# Redesigning a minibinder for an archaeal 4VR domain protein

The target is a 4-vinyl reductase (4VR) domain-containing protein from Archaea.

Target sequence: MKKKEKVEFSPEQGEIVVMGQRGVLLDIVSCCEKLDEMLGTGAEVVVHHMWYGYGCQLLKNLTEKIGDAEKGKVLEELAKINAEMGLGVLNFTIIGKKRPYVEITVKNPPFKKIKGSVKRCITSLWAGIFSEYFQKQMVCEESHYDQKTDTFTFTLRQT

Starting binder sequence: SFLAAVLAGADPDALAEAAAEELGDDGILVTYLSSGTAVVAYRDDDDDDDDDDDDADNVRVVTFKSAEDAEDFVERHLP

This is the structural model for those sequences.
């Protein structure tokens, strides 16, 4: 069931490649906690721009590998790749075509307490991905983590 | 929401009701599942011959094995 255009590990080369780009594994919580400590609420702005841009680039890279003519396949691969990146099991609904609205659920997210700038990492990543997909600016409108179901739900809408 | 209903394994009538609540002017929902399966909900005026008169009665829900098949369906059959 392994697919191309995904996360590749080459330990002998000291390499991790994510969607054709050289990557590294980082403890996102530790990084975000330090940013929250240093910048307070300003950390979320920094994190937003970083992860939004990364989301845009991920979608661009995947689209280049798959091809513009196969847009349905791009979304299918995004749903599968989310788990390979360690972000939990993703399901989503796109509502409408002209003014898209997206509802997203992530089961088993990597952190049980999704708060502060860690929350912004997740929501901004997908805002970037869908902004690039639709060629329209998308933003996270609402988000909620439900401990009973271990599910993080958030919505994106066009600005 | 429609997404929650799909994930819960709701029956066809419950899915149509959930979709009816969220179908707007564009008249379409597409759910993408981690399995690769996609579920499309839309209003189908051709069902008028069935004499349904509830808000959800003209809502159709179709499951596809892939997002590509769902997108092809949407492009061919929906404006």
């Amino acid at each position: 069931m392994k697919k191309k255009e995904k996360v590749e590990f080459s330990p002998e080369q000291g390499e991790i490649v994510v969607m054709g780009q050289r990557g590294v594994l980082l403890d996102i919580v530790s990084c975000c906690e330090k940013l929250d400590e240093m910048l307070g609420t300003g950390a979320e702005v920094v994190v937003h721009h970083m992860w939004y841009g990364y989301g845009c680039q991920l979608l661009k890279n995947l689209t280049e590998k798959i091809g513009d003519a196969e847009k349905g396949k791009v979304l299918e691969e995004l749903a599968k790749i989310n788990a390979e990146m360690g972000l939990g099991v993703l399901n989503f609904t796109i509502i409408g075509k002209k003014r898209p609205y997206v509802e997203i659920t992530v089961k088993n997210p990597p952190f049980k307490k999704i708060k502060g700038s860690v929350k912004r990492c997740i929501t901004s990543l997908w805002a970037g991905i869908f902004s690039e997909y639709f060629q329209k600016q998308m933003v996270c409108e609402e988000s909620h983590y439900d401990q009973k179901t271990d599910t993080f739900t958030f919505t994106l809408r066009q600005t | 929401s429609f997404l929650a209903a799909v994930l819960a394994g709701a029956d066809p009538d419950a899915l149509a009701e959930a979709a009816a609540e969220e179908l707007g002017d564009d008249g379409i929902l597409v759910t993408y599942l981690s399995s690769g399966t996609a579920v499309v909900a839309y209003r189908d005026d051709d069902d008028d011959d069935d004499d349904d008169d509830d808000d959800a009665d003209n809502v159709r829900v179709v499951t596809f094995k892939s997002a590509e098949d769902a997108e092809d369906f949407v492009e061919r059959h929906l404006p």

All structures and binding effects described here are predicted by a model, and none is an experimental finding.

## Round 1: Leu23Met

Leu23Met, in the binder's second helix, is predicted to be advantageous and gives us a new template. Neither leucine nor methionine makes a lasting contact with the target, and the only change elsewhere is that binder Glu71 stops touching target Lys71. The contacts do not explain the gain, though the more flexible methionine may sit better within the binder itself.

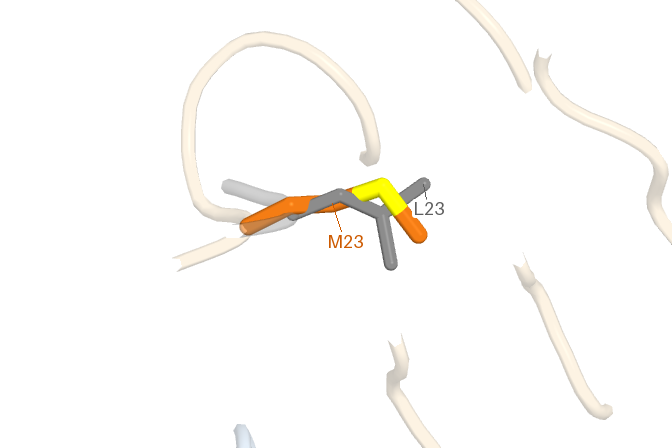
Leu23Met, with the old side chain in gray and the new one in orange; target residues, blue in these close-ups, are too distant to appear here. Here and below, any dashes link polar atoms that lie close in one sampled model; the text counts only contacts that most of the models share.

## Round 2: Leu3Trp

With Leu3Trp, predicted binding is far weaker, so the template stays. Leu3, in the binder's first helix, nestles against Asn91, Phe92, Glu103, Ile104 and Thr105 on the target's strands. With tryptophan there, the model cannot place the binder reliably, perhaps because the large, rigid ring does not fit a space that suits leucine.

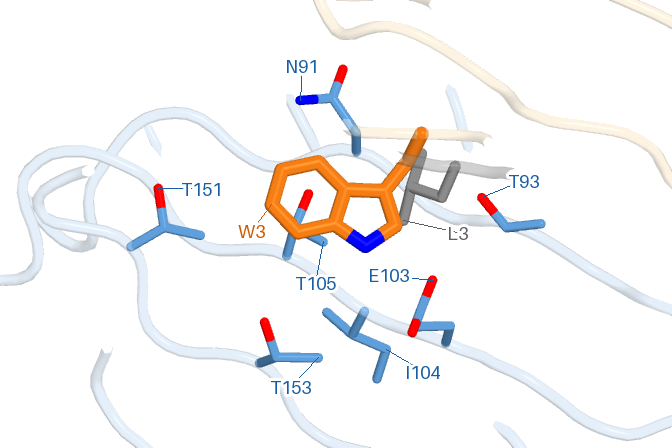
Leu3Trp beside target Asn91, Thr93, Glu103, Ile104 and Thr105.

## Round 3: Leu3His and Thr31Val

Together, Leu3His and Thr31Val underperform badly in silico and are dropped. No dependable binding arrangement emerges. Histidine puts a polar ring in Leu3's snug site, while valine removes the hydroxyl that lets Thr31, on the binder's first strand, hydrogen-bond to target Thr93. Either could be costly, and this round cannot separate them.

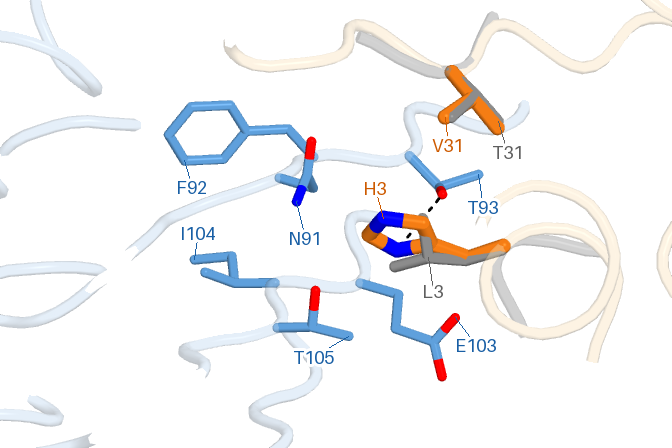
Leu3His and Thr31Val, with target Asn91, Phe92, Thr93 and Glu103 to Thr105.

## Round 4: Leu3Lys

Leu3Lys is predicted to be highly damaging, and leucine stays. Lysine might seem a good partner for target Glu103, but the binder's position again becomes uncertain. The site probably favors leucine's compact, branched hydrocarbon over a long chain whose charged tip is costly to shield from water.

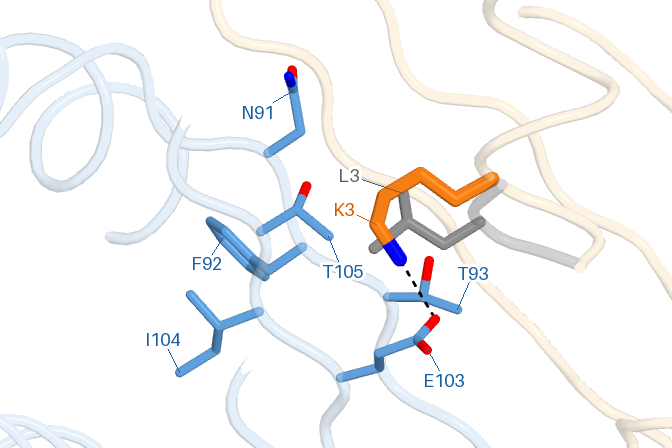
Leu3Lys among target Asn91, Phe92, Thr93 and Glu103 to Thr105.

## Round 5: Leu3Phe

The Leu3Phe variant is predicted to bind much more weakly and is set aside. Phenylalanine still reaches target Asn91 and Thr105 but loses Phe92, Glu103 and Ile104. Its neighbors suffer too: binder Ser1 gives up its hydrogen bond to Glu103, and Leu7 leaves Asn91 and Thr105. A contact gained between binder Tyr32 and target Leu75 does not compensate. Hydrophobicity alone seems insufficient here, as the ring may keep the first helix from seating properly.

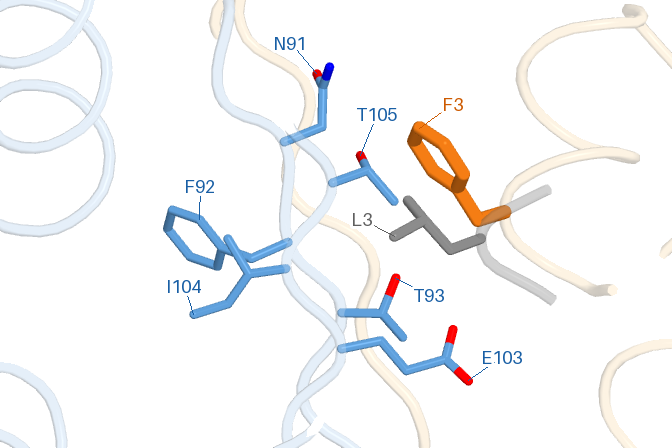
Leu3Phe against target Asn91, Phe92, Thr93 and Glu103 to Thr105.

## Round 6: Leu33Phe

Leu33Phe, on the binder's first strand, is predicted to be very harmful and is not kept. Both side chains rest against target Asn91. Binder Ser34 gains a backbone hydrogen bond with target Leu90 and Tyr32 meets Leu75, but binder Leu3 loses touch with target Phe92. The bulkier ring may shift the neighboring packing, although these modest changes hardly account for so large a penalty.

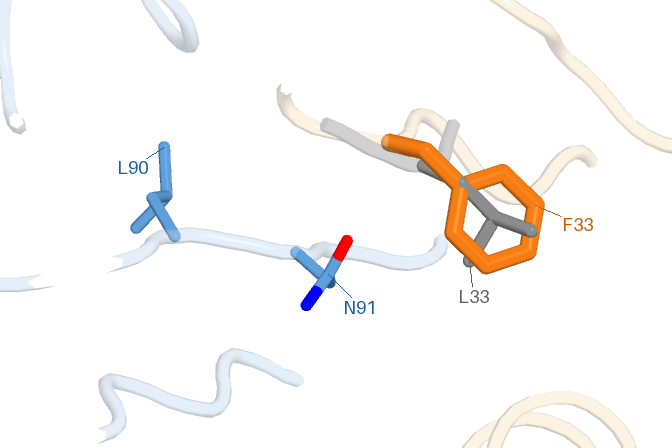
Leu33Phe next to target Leu90 and Asn91.

## Round 7: Leu33Ile

Predicted binding is much weaker with Leu33Ile, leaving the template unchanged. Isoleucine keeps the contact with target Asn91, and the only loss is between binder Leu7 and target Thr105, so the contacts say little about why. Since isoleucine is the same size as leucine but branches closer to the backbone, exact shape may matter here.

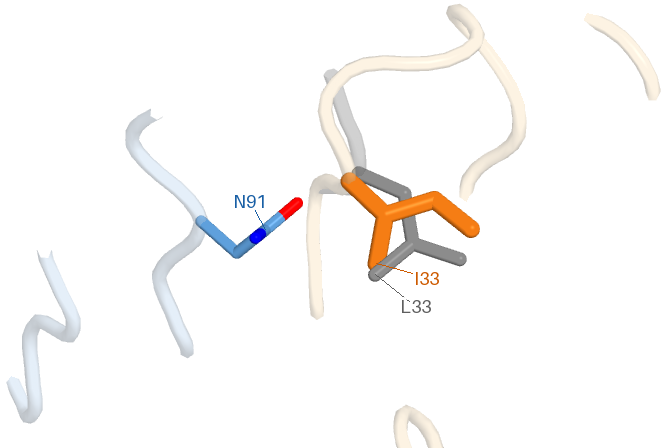
Leu33Ile alongside target Asn91.

## Round 8: Asp26Glu and Glu68Gln

The combination of Asp26Glu and Glu68Gln outperforms the template in silico, and both substitutions are carried forward. Binder Asp26, in a loop, lies against target Gly96, Lys97 and Lys98 and hydrogen-bonds to the backbone of both lysines. The longer glutamate keeps all this and also reaches the backbone of Arg99.

In the binder's third helix, Glu68 has no consistent partner. Gln68 hydrogen-bonds to the backbone of target Ala69 and Gly72 and touches Glu70, where shedding a negative charge may ease repulsion. The pair comes out ahead even though binder Leu7 slips off target Thr105, but neither substitution can claim the credit alone.

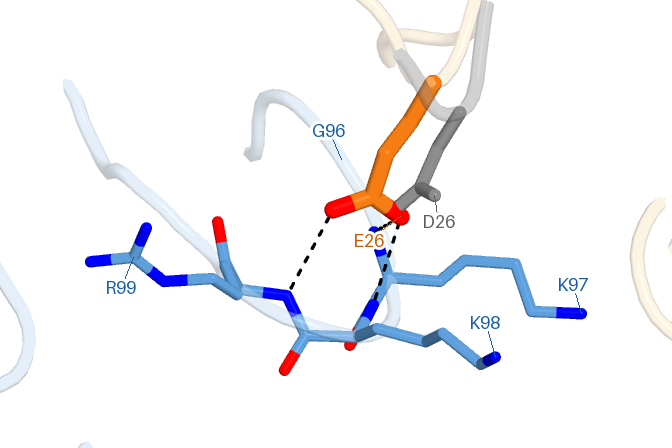
Asp26Glu at the target loop of Gly96, Lys97, Lys98 and Arg99.

## Round 9: Leu33Asn

Leu33Asn underperforms by a wide margin in silico and is discarded. Asparagine still touches target Asn91, and binder Tyr32 gains contact with Leu75. However, binder Ser1 and Leu3 both lose target Glu103, and binder Glu71 loses its hydrogen bond to the backbone of Gly72. Aromatic, differently branched and polar replacements all fare poorly at position 33, suggesting that leucine's particular shape helps hold the surrounding interface in place.

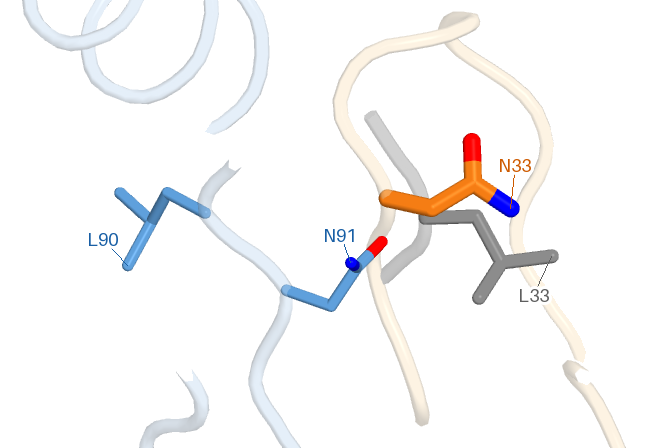
Leu33Asn near target Leu90 and Asn91.

## Round 10: Ile28Glu

With Ile28Glu, the binder is predicted to bind more weakly, so isoleucine remains. This first-strand residue keeps its backbone hydrogen bond with target Gly96, while its packing moves from Gly96 to Lys97, with which the glutamate forms a salt bridge. Meanwhile, binder Glu26 loses its packing against Lys97 and Lys98 and its hydrogen bond to Arg99. The two nearby glutamates may compete for the same loop, making the salt bridge a poor trade.

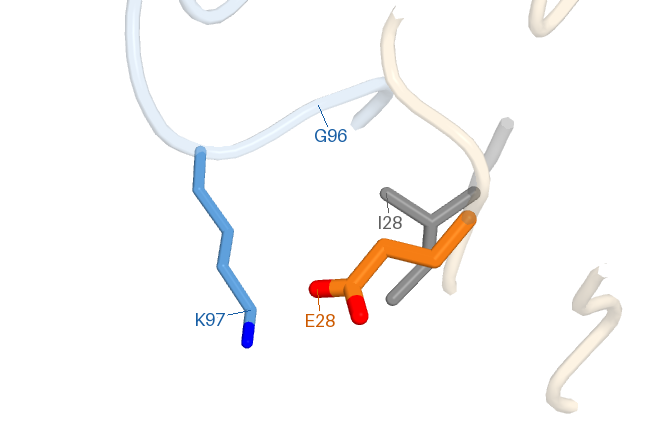
Ile28Glu facing target Gly96 and Lys97.

## Round 11: Val30Ile

Val30Ile is predicted to be tolerated, but with no clear gain it is not adopted. Either residue pairs with target Ile94 through a backbone hydrogen bond, and binder Leu7 regains target Thr105. Valine and isoleucine both suit a strand, and a bond made by the backbone would be expected to survive the swap.

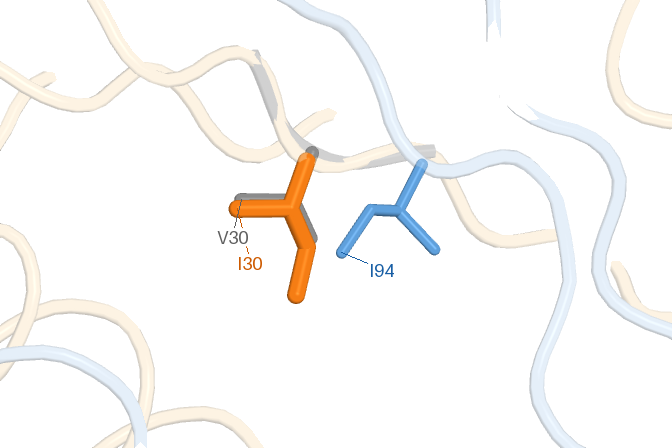
Val30Ile opposite target Ile94.

## Round 12: Gln68Val

Predicted binding is stronger with Gln68Val, which joins the template. Glutamine's hydrogen bonds to target Ala69 and Gly72 and its contact with Glu70 give way to valine lying against Gly72 and Lys73. Glycine leaves an open patch on the target helix, and a small nonpolar side chain may cover it well.

The surroundings adjust too. Binder Ala67 moves from target Gly72 to Glu76, Tyr32 gains Leu75 and Leu7 gains Thr105, while binder Glu71 loses hydrogen bonds to target Gly72 and Tyr133. Closer packing appears to outweigh the lost polar contacts.

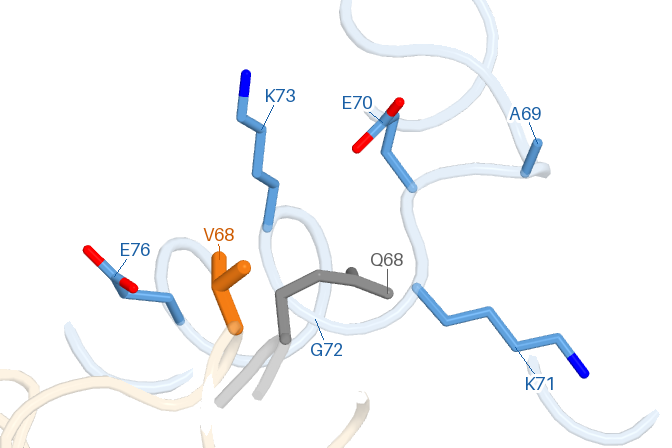
Gln68Val beside target Ala69 to Lys73 and Glu76.

## Round 13: Glu71Gln and Glu75Asp

Glu71Gln and Glu75Asp, both in the binder's third helix, are predicted to be harmless as a pair but no improvement, so the template stands. Gln71 keeps the contact with target Gly72 and adds target Lys71. Glu75 only grazes target Lys97, and the shorter aspartate has no regular partner. The backbone hydrogen bond to Lys97 passes from binder Pro79 to Leu78. Neither glutamate looks essential, though opposing effects could cancel.

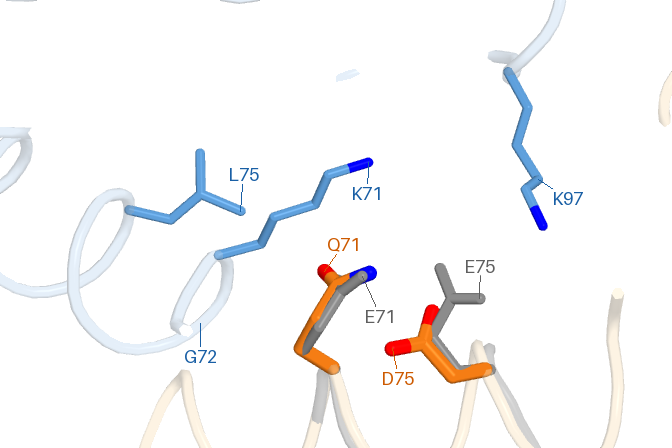
Glu71Gln and Glu75Asp, with target Lys71, Gly72, Leu75 and Lys97.

## Round 14: Glu26Asp

Restoring the original residue with Glu26Asp leaves predicted binding about the same, and the template keeps glutamate. Aspartate holds on to target Gly96, Lys97 and Lys98, losing only the hydrogen bond to the backbone of Arg99. That bond therefore seems to add little. This hints that position 68 drove the gain in round 8, although the comparison is now made with valine there.

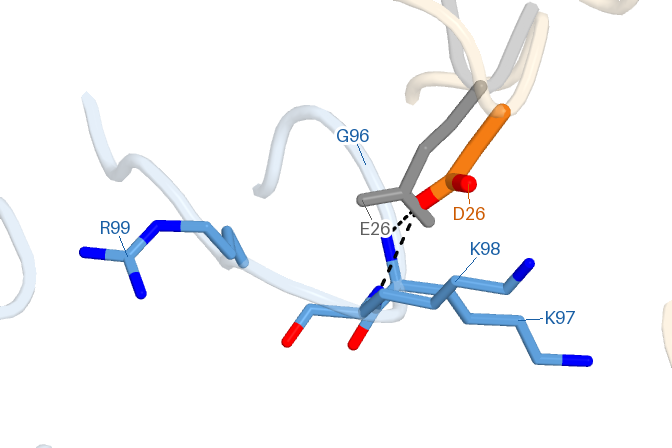
Glu26Asp next to target Gly96, Lys97, Lys98 and Arg99.

## Round 15: Tyr32Asp

Tyr32Asp is predicted to be severely damaging and goes no further. Tyr32, on the binder's first strand, forms a backbone hydrogen bond with target Phe92 and lays its ring against Leu75, Phe92 and Ile94. With aspartate, the model finds no convincing way to dock the binder. A short, charged side chain probably cannot cover this hydrophobic patch between the target's helix and strand.

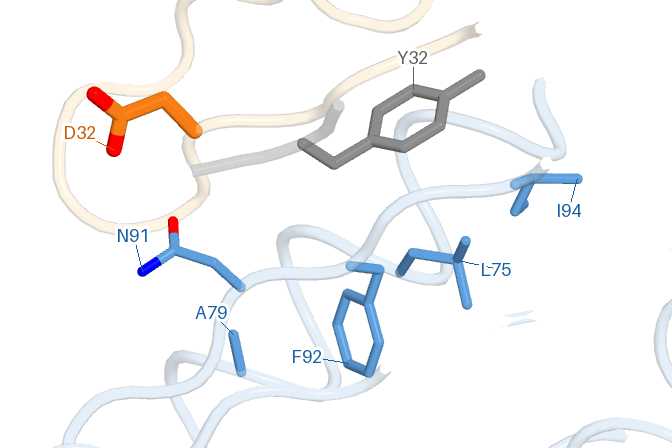
Tyr32Asp by target Leu75, Ala79, Asn91, Phe92 and Ile94.

## Round 16: Leu3Phe

On the current template, Leu3Phe is predicted to bind far more weakly, and leucine is retained. As in round 5, the ring touches only target Asn91 and Thr105, binder Ser1 loses Glu103, and Leu7 loses Asn91 and Thr105. New hydrogen bonds from binder Glu71 to target Gly72, and from the backbones of Val74 and Leu78 to Lys97, do not rescue it. The mismatch appears to be local and unrelieved by gains elsewhere.

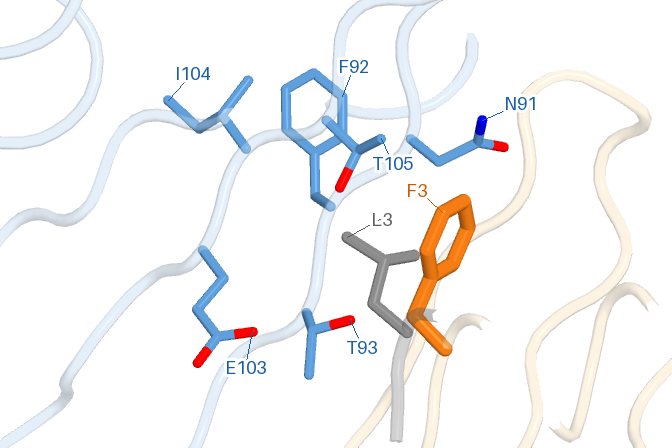
Leu3Phe on the later template, with target Asn91, Phe92, Thr93 and Glu103 to Thr105.

## Round 17: Leu29Trp and Tyr32Leu

Leu29Trp with Tyr32Leu is predicted to be strongly harmful, and neither is kept. Leu29 sits against target Thr93 and Ile95, whereas tryptophan merely brushes Thr93 and Ile94. Leu32 only skims Asn91, losing tyrosine's hydrophobic contacts and its backbone bond with Phe92. Binder Leu3 also loses target Ile104, and Leu7 loses Asn91 and Thr105, while Ala67 and Glu71 gain hydrogen bonds to the target helix. The strand pairing seems to loosen, but the blame cannot be divided between the substitutions.

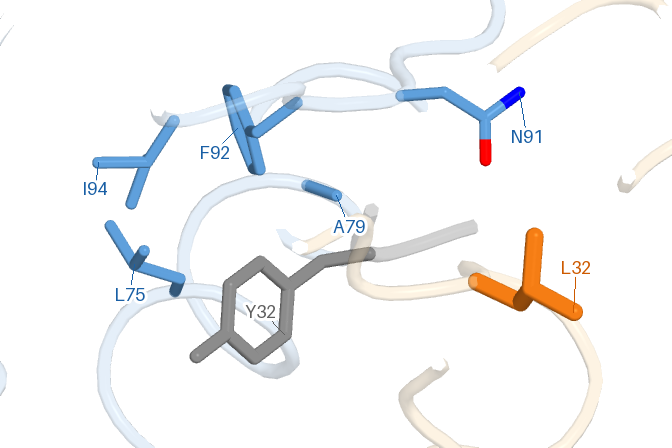
Tyr32Leu near target Leu75, Ala79, Asn91, Phe92 and Ile94.

## The final design

The best design is the template from round 12, which differs from the start by Leu23Met, Asp26Glu and Glu68Val. Its predicted binding is much stronger than the starting design's, and its interface is modelled with confidence.

Final binder sequence: SFLAAVLAGADPDALAEAAAEEMGDEGILVTYLSSGTAVVAYRDDDDDDDDDDDDADNVRVVTFKSAVDAEDFVERHLP

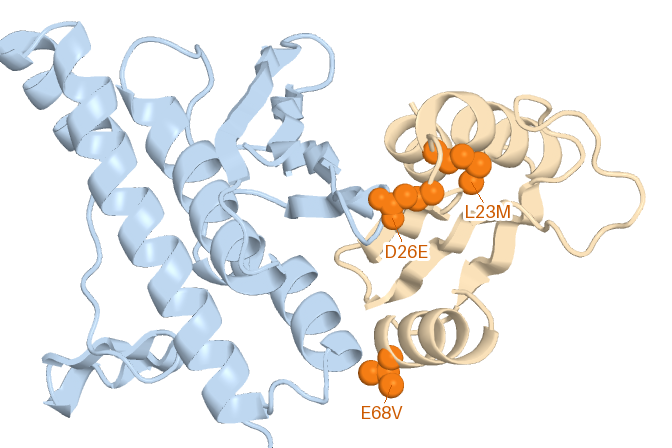
The final complex, with the target in pale blue, the binder in pale orange and the side chains that differ from the start as orange spheres.

## What this target wants from a binder

The predictions favor a binder strand that pairs with the target's, through backbone hydrogen bonds from binder Ile28, Val30 and Tyr32 to target Gly96, Ile94 and Phe92. Tyrosine at 32 covers the hydrophobic patch of target Leu75, Phe92 and Ile94, and position 30 accepts valine or isoleucine. Leu29 and Thr31 are sensible to keep, though neither is tested alone.

Leucine is favored over every alternative tried at binder position 3, where it spans the target strands around Asn91 and Ile104, and at 33, beside Asn91. Around this core, the model prefers a small nonpolar valine at 68 against target Gly72 and Lys73, and accepts either acidic residue at 26 by the Lys97 loop. Methionine at 23 is predicted to help without touching the target.

The predictions argue against rings or lysine at position 3, even a conservative swap at 33, and an acidic side chain at 28 or 32. For this target, they favor preserving a close fit over adding a salt bridge or hydrogen bond that disturbs it.